Researcher: A tryptophan on one of the target's strands stands out in this site. The target is the tetrapod protein nuclear transport factor 2 like export factor 2.

Target sequence: VITRLYTDDATLVWNGNAVSGQEALAKFFEMLPSSDFQVNSYDCQPVHEQATPNQTTVLVVTCGTVKFDGNKQQYFNQNFLLTEQTTNNNTVWKVMSDCLRFQESPISE

Starting 94-residue minibinder: GEEEFEEFASRFSENFFREFEEEFRKELKKKGRKGDDSERFRRIISKNLRRLARKARKFARNQGRSSDEQNKRAGALFAALFFLYFRQQFARLK

Co-folded model of the target and the binder:
Amino acid sequence: VITRLYTDDATLVWNGNAVSGQEALAKFFEMLPSSDFQVNSYDCQPVHEQATPNQTTVLVVTCGTVKFDGNKQQYFNQNFLLTEQTTNNNTVWKVMSDCLRFQESPISE
Amino acid sequence: GEEEFEEFASRFSENFFREFEEEFRKELKKKGRKGDDSERFRRIISKNLRRLARKARKFARNQGRSSDEQNKRAGALFAALFFLYFRQQFARLK
Repeated sequence: VITRLYTDDATLVWNGNAVSGQEALAKFFEMLPSSDFQVNSYDCQPVHEQATPNQTTVLVVTCGTVKFDGNKQQYFNQNFLLTEQTTNNNTVWKVMSDCLRFQESPISE
Repeated sequence: GEEEFEEFASRFSENFFREFEEEFRKELKKKGRKGDDSERFRRIISKNLRRLARKARKFARNQGRSSDEQNKRAGALFAALFFLYFRQQFARLK
């Protein structure tokens, strides 16, 4: 179900681990443990044509905190490349690239 | 304006659930959910869609210079936020 939000050839890099294609993505999302995400901030920026020729693409970056079952809260950043598909006057956005990285808290003393 | 974007967000959600209703119901059954849990899940998602849409529209208004640019940024941001929220809520079902 959730993979319908992704393009057919979309890729996910989950904390350094690459997952490509609809079947692999479906299996990956089915295996994810319960999580509690809090998005603290986000930005979006259209991608220059040179990087994605003939496609309207928007970079969306998010960051915040996430807590998985039984684990301590972690900082994360996740970015998406979303492409616009327009048919019959309907606009649909799908993810073509998804990249998430867990982060340590900044070191301070 | 804002009413047009809220209609987009509502239609996005309705189309998502309608198009994948059978697959969605099967996945809820796999997680051991009853029929009333399925309706509760949809209600929770629907309740938050307007909030996500308003956040995306407000943010995009500050970033885009034209109405068209603002709408594209809002649409992409909403889709990303919807995906994150849906994934979180769906995973919480056991």

Modeller: That is the target's Trp93, beside the binder's third helix, which makes most of the contacts. All structures and outcomes here are computed, not measured.

Researcher: Is the first candidate, p.Phe59Tyr + p.Phe83Leu + p.Arg87Tyr, an improvement or a regression?

Modeller: Neither; predicted binding is on par. Tyr59 adds hydrogen bonds to target Asp43 and the Cys44 backbone. Leu83 loses target Phe29, while Tyr87 trades a hydrogen bond to target Gln78 for contact with Leu32. Gains and losses may cancel.

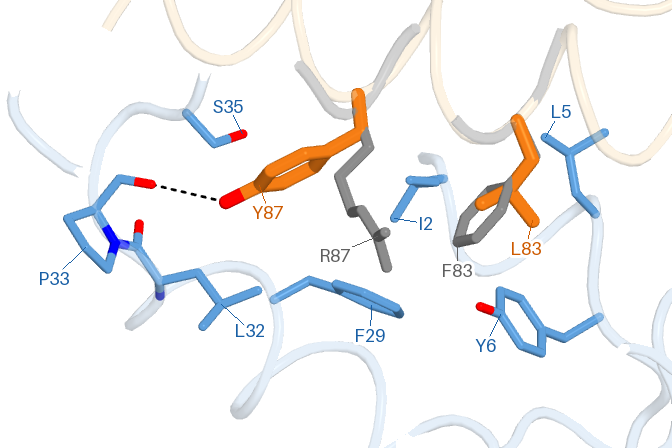
Changes p.Phe83Leu + p.Arg87Tyr near target Ile2, Leu5 and Phe29, with old side chains gray, new ones orange and target residues blue. In every panel, a dashed line is a polar contact in that particular model; the text counts only contacts that most of the models share.

Researcher: Would p.Phe16His + p.Phe20Met + p.Phe83Thr hurt binding?

Modeller: No, it is predicted to help, and becomes the running best. His16 moves from target Leu5 to Val92, and Met20 spans target Val1, Arg4 and Leu5. Thr83 gives up target Ile2 and Phe29 but reaches Val95, while binder Leu84 gains target Phe37, Val39 and Phe76. Less bulk may let the helices settle, though no single change can be credited.

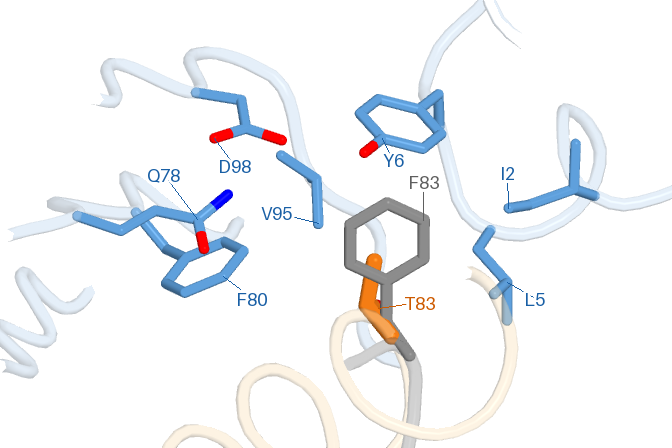
Change p.Phe83Thr among target Leu5, Tyr6, Phe80 and Val95.

Researcher: True or false: p.Phe59Met + p.Thr83Val binds less tightly than the running best.

Modeller: True, as modelled. Met59 keeps target Tyr42 but loses Asp43 and Cys44, and Val83 loses target Val95. New hydrogen bonds from binder Gln63 apparently cannot compensate. The missing ring or the missing hydroxyl could be responsible.

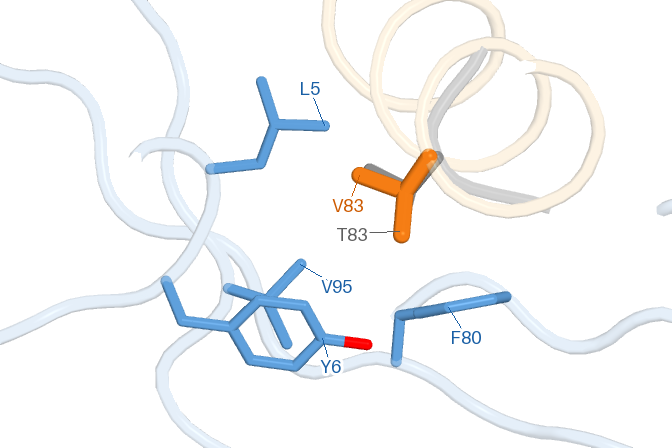
Change p.Thr83Val beside target Leu5, Tyr6, Phe80 and Val95.

Researcher: Does p.Glu23Asp + p.Lys94Ser reduce binding?

Modeller: No, predicted binding holds. The shorter Asp23 preserves the salt bridge with target Arg4. Ser94 lets go of target Glu30, suggesting that this loop contact matters little.

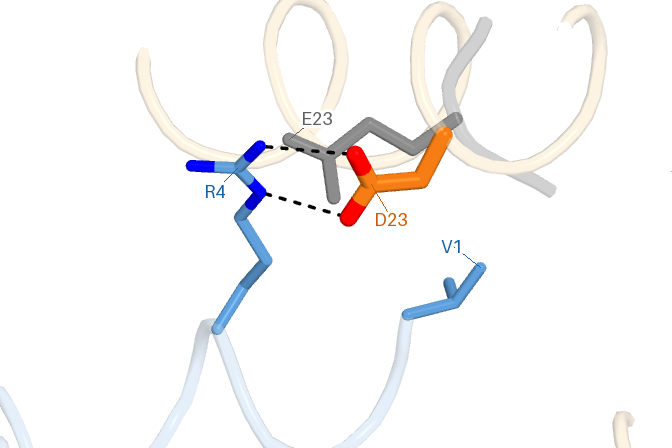
Change p.Glu23Asp near target Val1 and Arg4.

Researcher: How would you describe the impact of p.Glu27Tyr + p.Leu84Phe?

Modeller: Negligible, the predictions suggest. Tyr27 replaces a like-charge encounter with target Glu30 with a hydrogen bond, and Phe84 extends to target Thr62 and Gln78. Both look useful, so the contacts do not explain the tie.

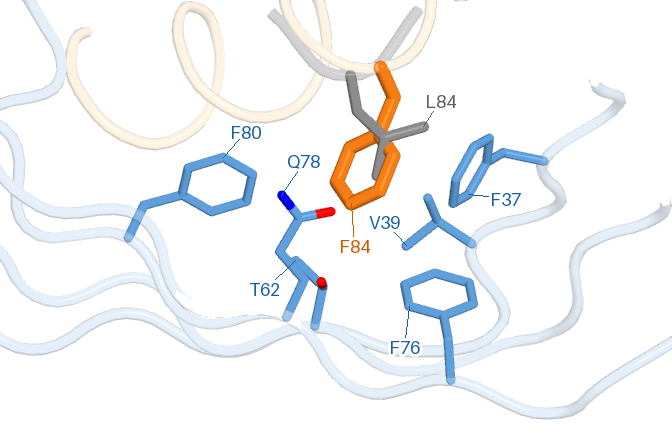
Change p.Leu84Phe among target Phe37, Thr62, Phe76 and Gln78.

Researcher: Is p.Phe59Tyr + p.Arg87Trp an improvement or a regression?

Modeller: Neither, by prediction. Tyr59 again adds hydrogen bonds. Trp87 reaches target Leu12, Trp14 and Leu100 and bonds to Tyr6, but surrenders arginine's links to target Gln78 and Asp98. Greater burial may merely offset those polar losses.

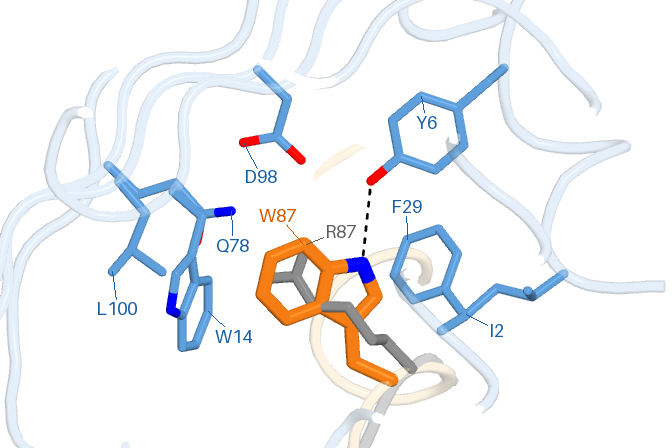
Change p.Arg87Trp near target Tyr6, Trp14, Asp98 and Leu100.

Researcher: Would p.Arg73Lys + p.Leu77Trp hurt?

Modeller: Yes, it is predicted to hurt badly, leaving no reliable bound arrangement. Arg73 had bonded to the target's Cys44 backbone, and Leu77 lay against target Tyr42. Tryptophan may be too large there, but lysine could share the blame.

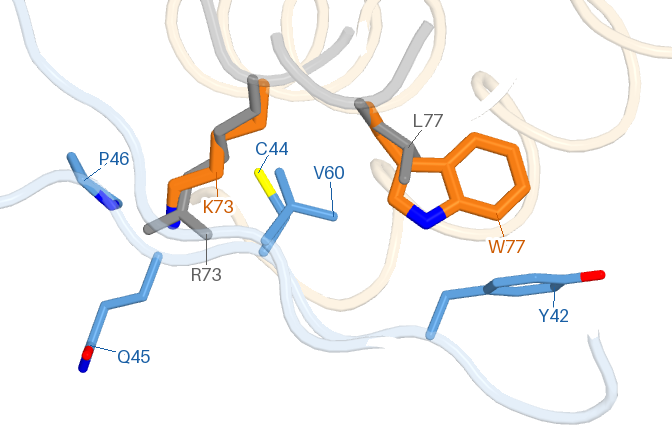
Changes p.Arg73Lys + p.Leu77Trp by target Tyr42, Cys44 and Pro46.

Researcher: True or false: p.Glu23Tyr + p.Leu77Tyr binds less tightly.

Modeller: True, computed binding is weaker. Tyr23 swaps the salt bridge with target Arg4 for a hydrogen bond to Glu30. Tyr77 adds target Val60, but binder Leu84 loses target Val39 and Phe76. A ring at 77 may lever the helix away.

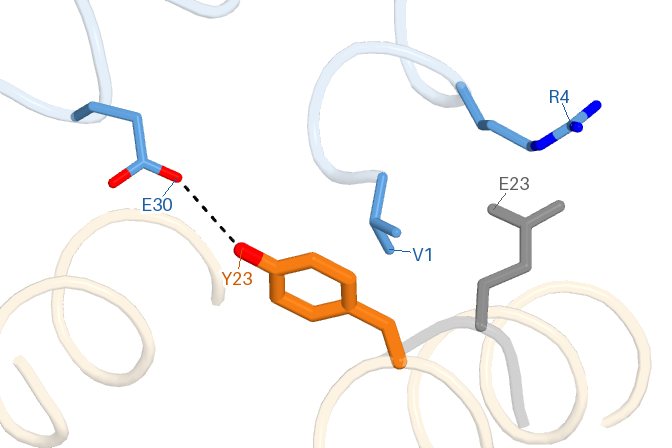
Change p.Glu23Tyr near target Val1, Arg4 and Glu30.

Researcher: Does p.Glu27Val + p.Thr83Met + p.Arg92Leu reduce binding?

Modeller: Yes, predicted binding drops sharply, and the binder cannot be placed with confidence. Glu27 and Arg92 were peripheral, whereas Thr83 nestled among target Leu5, Tyr6, Phe80 and Val95. That makes Met83 a suspect, but size alone is no explanation, since phenylalanine and leucine were accommodated earlier.

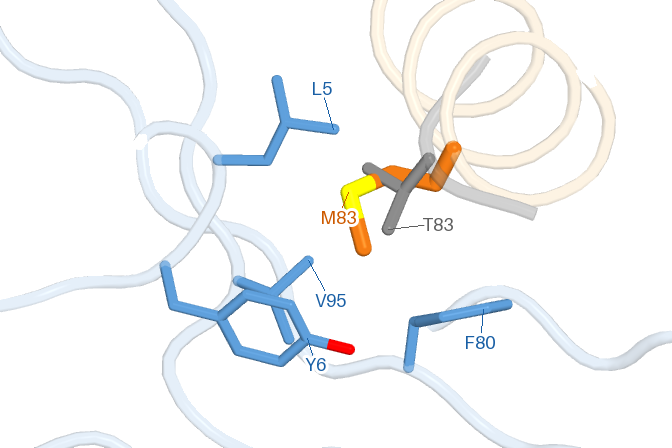
Change p.Thr83Met amid target Leu5, Tyr6, Phe80 and Val95.

Researcher: What is the impact of p.Met20Ile + p.Glu23Asp + p.Arg92His?

Modeller: Probably negligible, as modelled. Ile20 keeps only target Leu5, Asp23 retains the bridge to target Arg4, and His92 turns a glancing contact into a hydrogen bond with target Ser34. These edge positions seem tolerant.

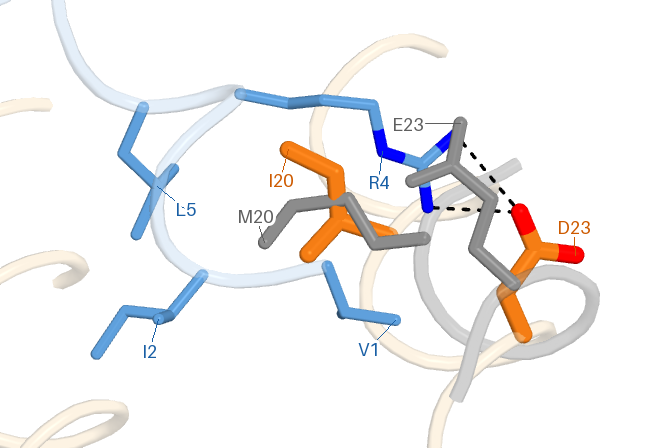
Changes p.Met20Ile + p.Glu23Asp beside target Val1, Arg4 and Leu5.

Researcher: Is p.Glu23Asp + p.Glu27Met an improvement or a regression?

Modeller: Neither; it is expected to bind comparably. Asp23 still pairs with target Arg4. Met27 removes the negative charge near target Glu30 but finds no lasting partner, so that repulsion seems minor.

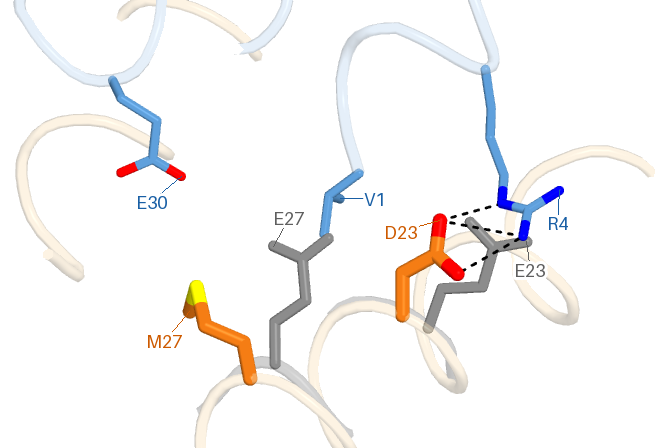
Changes p.Glu23Asp + p.Glu27Met near target Arg4 and Glu30.

Researcher: Would p.Phe59Trp + p.Arg73Leu hurt?

Modeller: No, the predictions say it helps, and it becomes the running best. Trp59 covers target Tyr42, Asp43 and Cys44 with a broader ring. Leu73 forgoes the backbone hydrogen bond and Pro46 contact but meets target Gln45 and Val58, while binder Leu77 gains target Cys44. Together they plausibly make a snugger nonpolar patch.

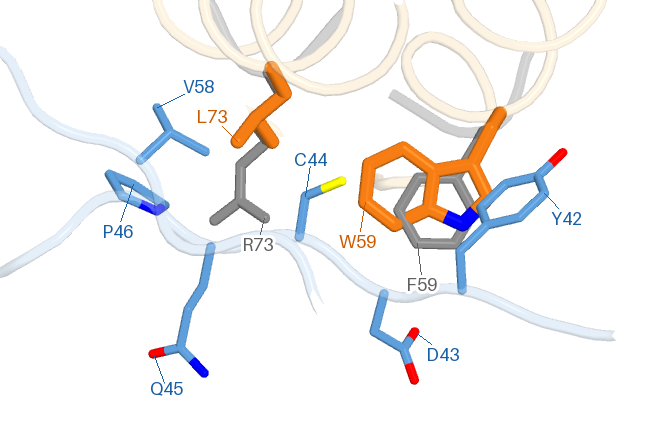
Changes p.Phe59Trp + p.Arg73Leu around target Tyr42, Cys44, Gln45 and Val58.

Researcher: True or false: p.Leu81Ala + p.Thr83Ser + p.Lys94Asn binds less tightly.

Modeller: True, and the predicted loss is large. Ala81 no longer reaches target Val39 and Tyr42, Ser83 only grazes target Leu5 and Val95, and Asn94 loses the salt bridge with target Glu30. Since serine was tolerated at 94, lost packing at 81 and 83 is the likelier cause.

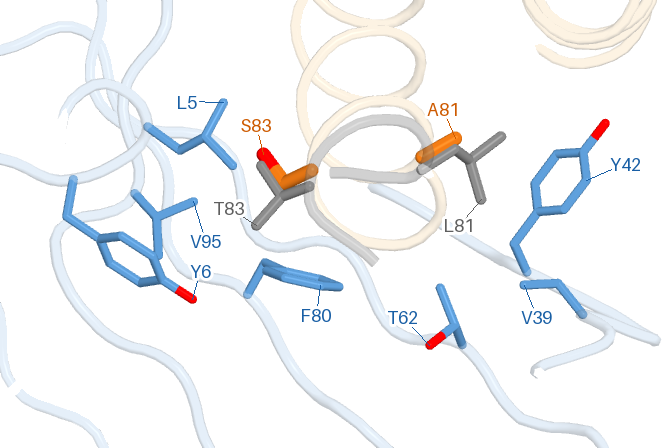
Changes p.Leu81Ala + p.Thr83Ser near target Leu5, Val39, Tyr42 and Val95.

Researcher: Does p.His16Val + p.Ala91Val reduce binding?

Modeller: No, computed binding holds. Both original residues only brushed the target. Val16 now meets target Leu5 and Val91 meets target Leu32, additions perhaps too small to matter.

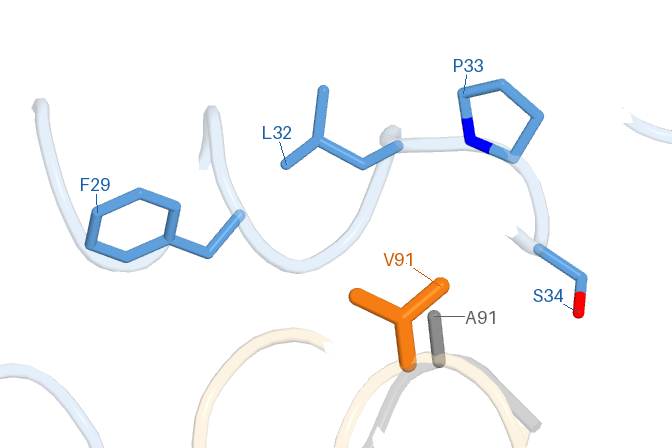
Change p.Ala91Val by target Leu32, Pro33 and Ser34.

Researcher: How would you describe the impact of p.Glu27Trp + p.Ala76Leu?

Modeller: Strongly negative in the predictions, with no trustworthy complex. Glu27 hardly reached target Val1, but Ala76 sat against target Val58 and Trp93. Position 27 has accepted tyrosine and methionine, so crowding by Leu76 is the more plausible explanation.

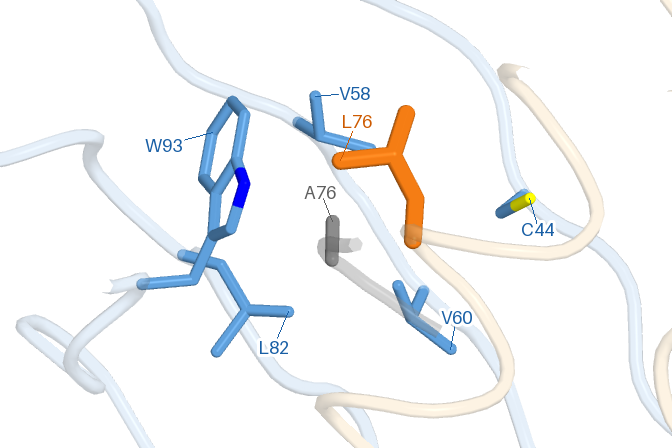
Change p.Ala76Leu between target Val58, Leu82 and Trp93.

Researcher: Is p.Gly75Gln + p.Arg87Val an improvement or a regression?

Modeller: A predicted improvement, and the new running best. Glycine scarcely met target Trp93; Gln75 rests against it and hydrogen-bonds to it, and binder Phe8 joins in. Val87 keeps target Ile2 and Phe29 while shedding arginine's polar links to Tyr6, Gln78 and Asp98. Better enclosure of Trp93 may explain the gain, though neither change appears alone.

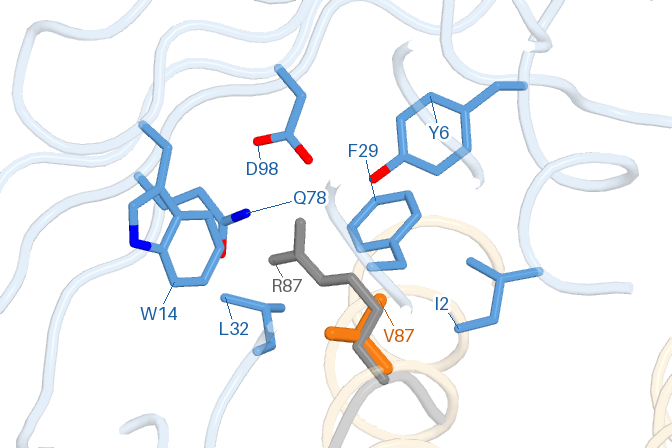
Change p.Arg87Val near target Ile2, Phe29, Gln78 and Asp98.

Researcher: Which design is best overall?

Modeller: That last candidate, carrying p.Phe16His + p.Phe20Met + p.Phe59Trp + p.Arg73Leu + p.Gly75Gln + p.Phe83Thr + p.Arg87Val. It is predicted to bind far better than the start, with a confidently modelled interface.

Final sequence: GEEEFEEFASRFSENHFREMEEEFRKELKKKGRKGDDSERFRRIISKNLRRLARKARKWARNQGRSSDEQNKLAQALFAALFTLYFVQQFARLK

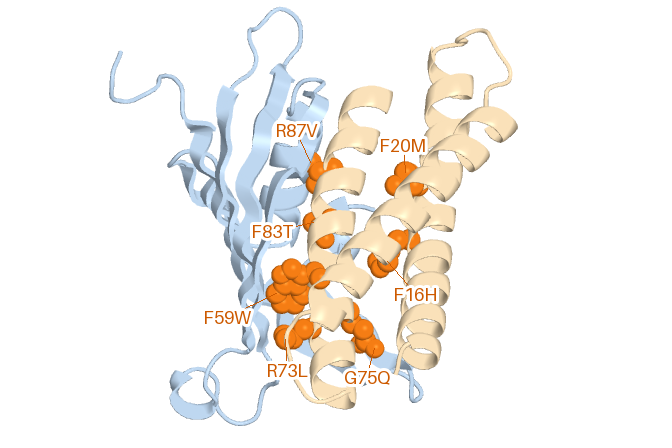
The final complex, with the target pale blue, the binder pale orange and side chains that differ from the start as orange spheres.

Researcher: So what does this target want from a binder?

Modeller: The predictions favor a closely fitted, largely nonpolar third helix. That means small Ala76 and Ala80 against the target's strands, leucines at 73, 77 and 81, and leucine or phenylalanine at 84. They favor Thr83 by target Leu5, Tyr6 and Phe80, compact Val87 by target Ile2 and Phe29, Gln75 on target Trp93, and an aromatic at 59, best as tryptophan alongside Leu73.

Because the changes came in groups, the cautions are inferences: avoid enlarging 76, putting rings at 77, trimming 81, or replacing Thr83 with valine, methionine or serine. Extra contacts at the rim, as at 27, 91 and 92, bring no evident predicted gain.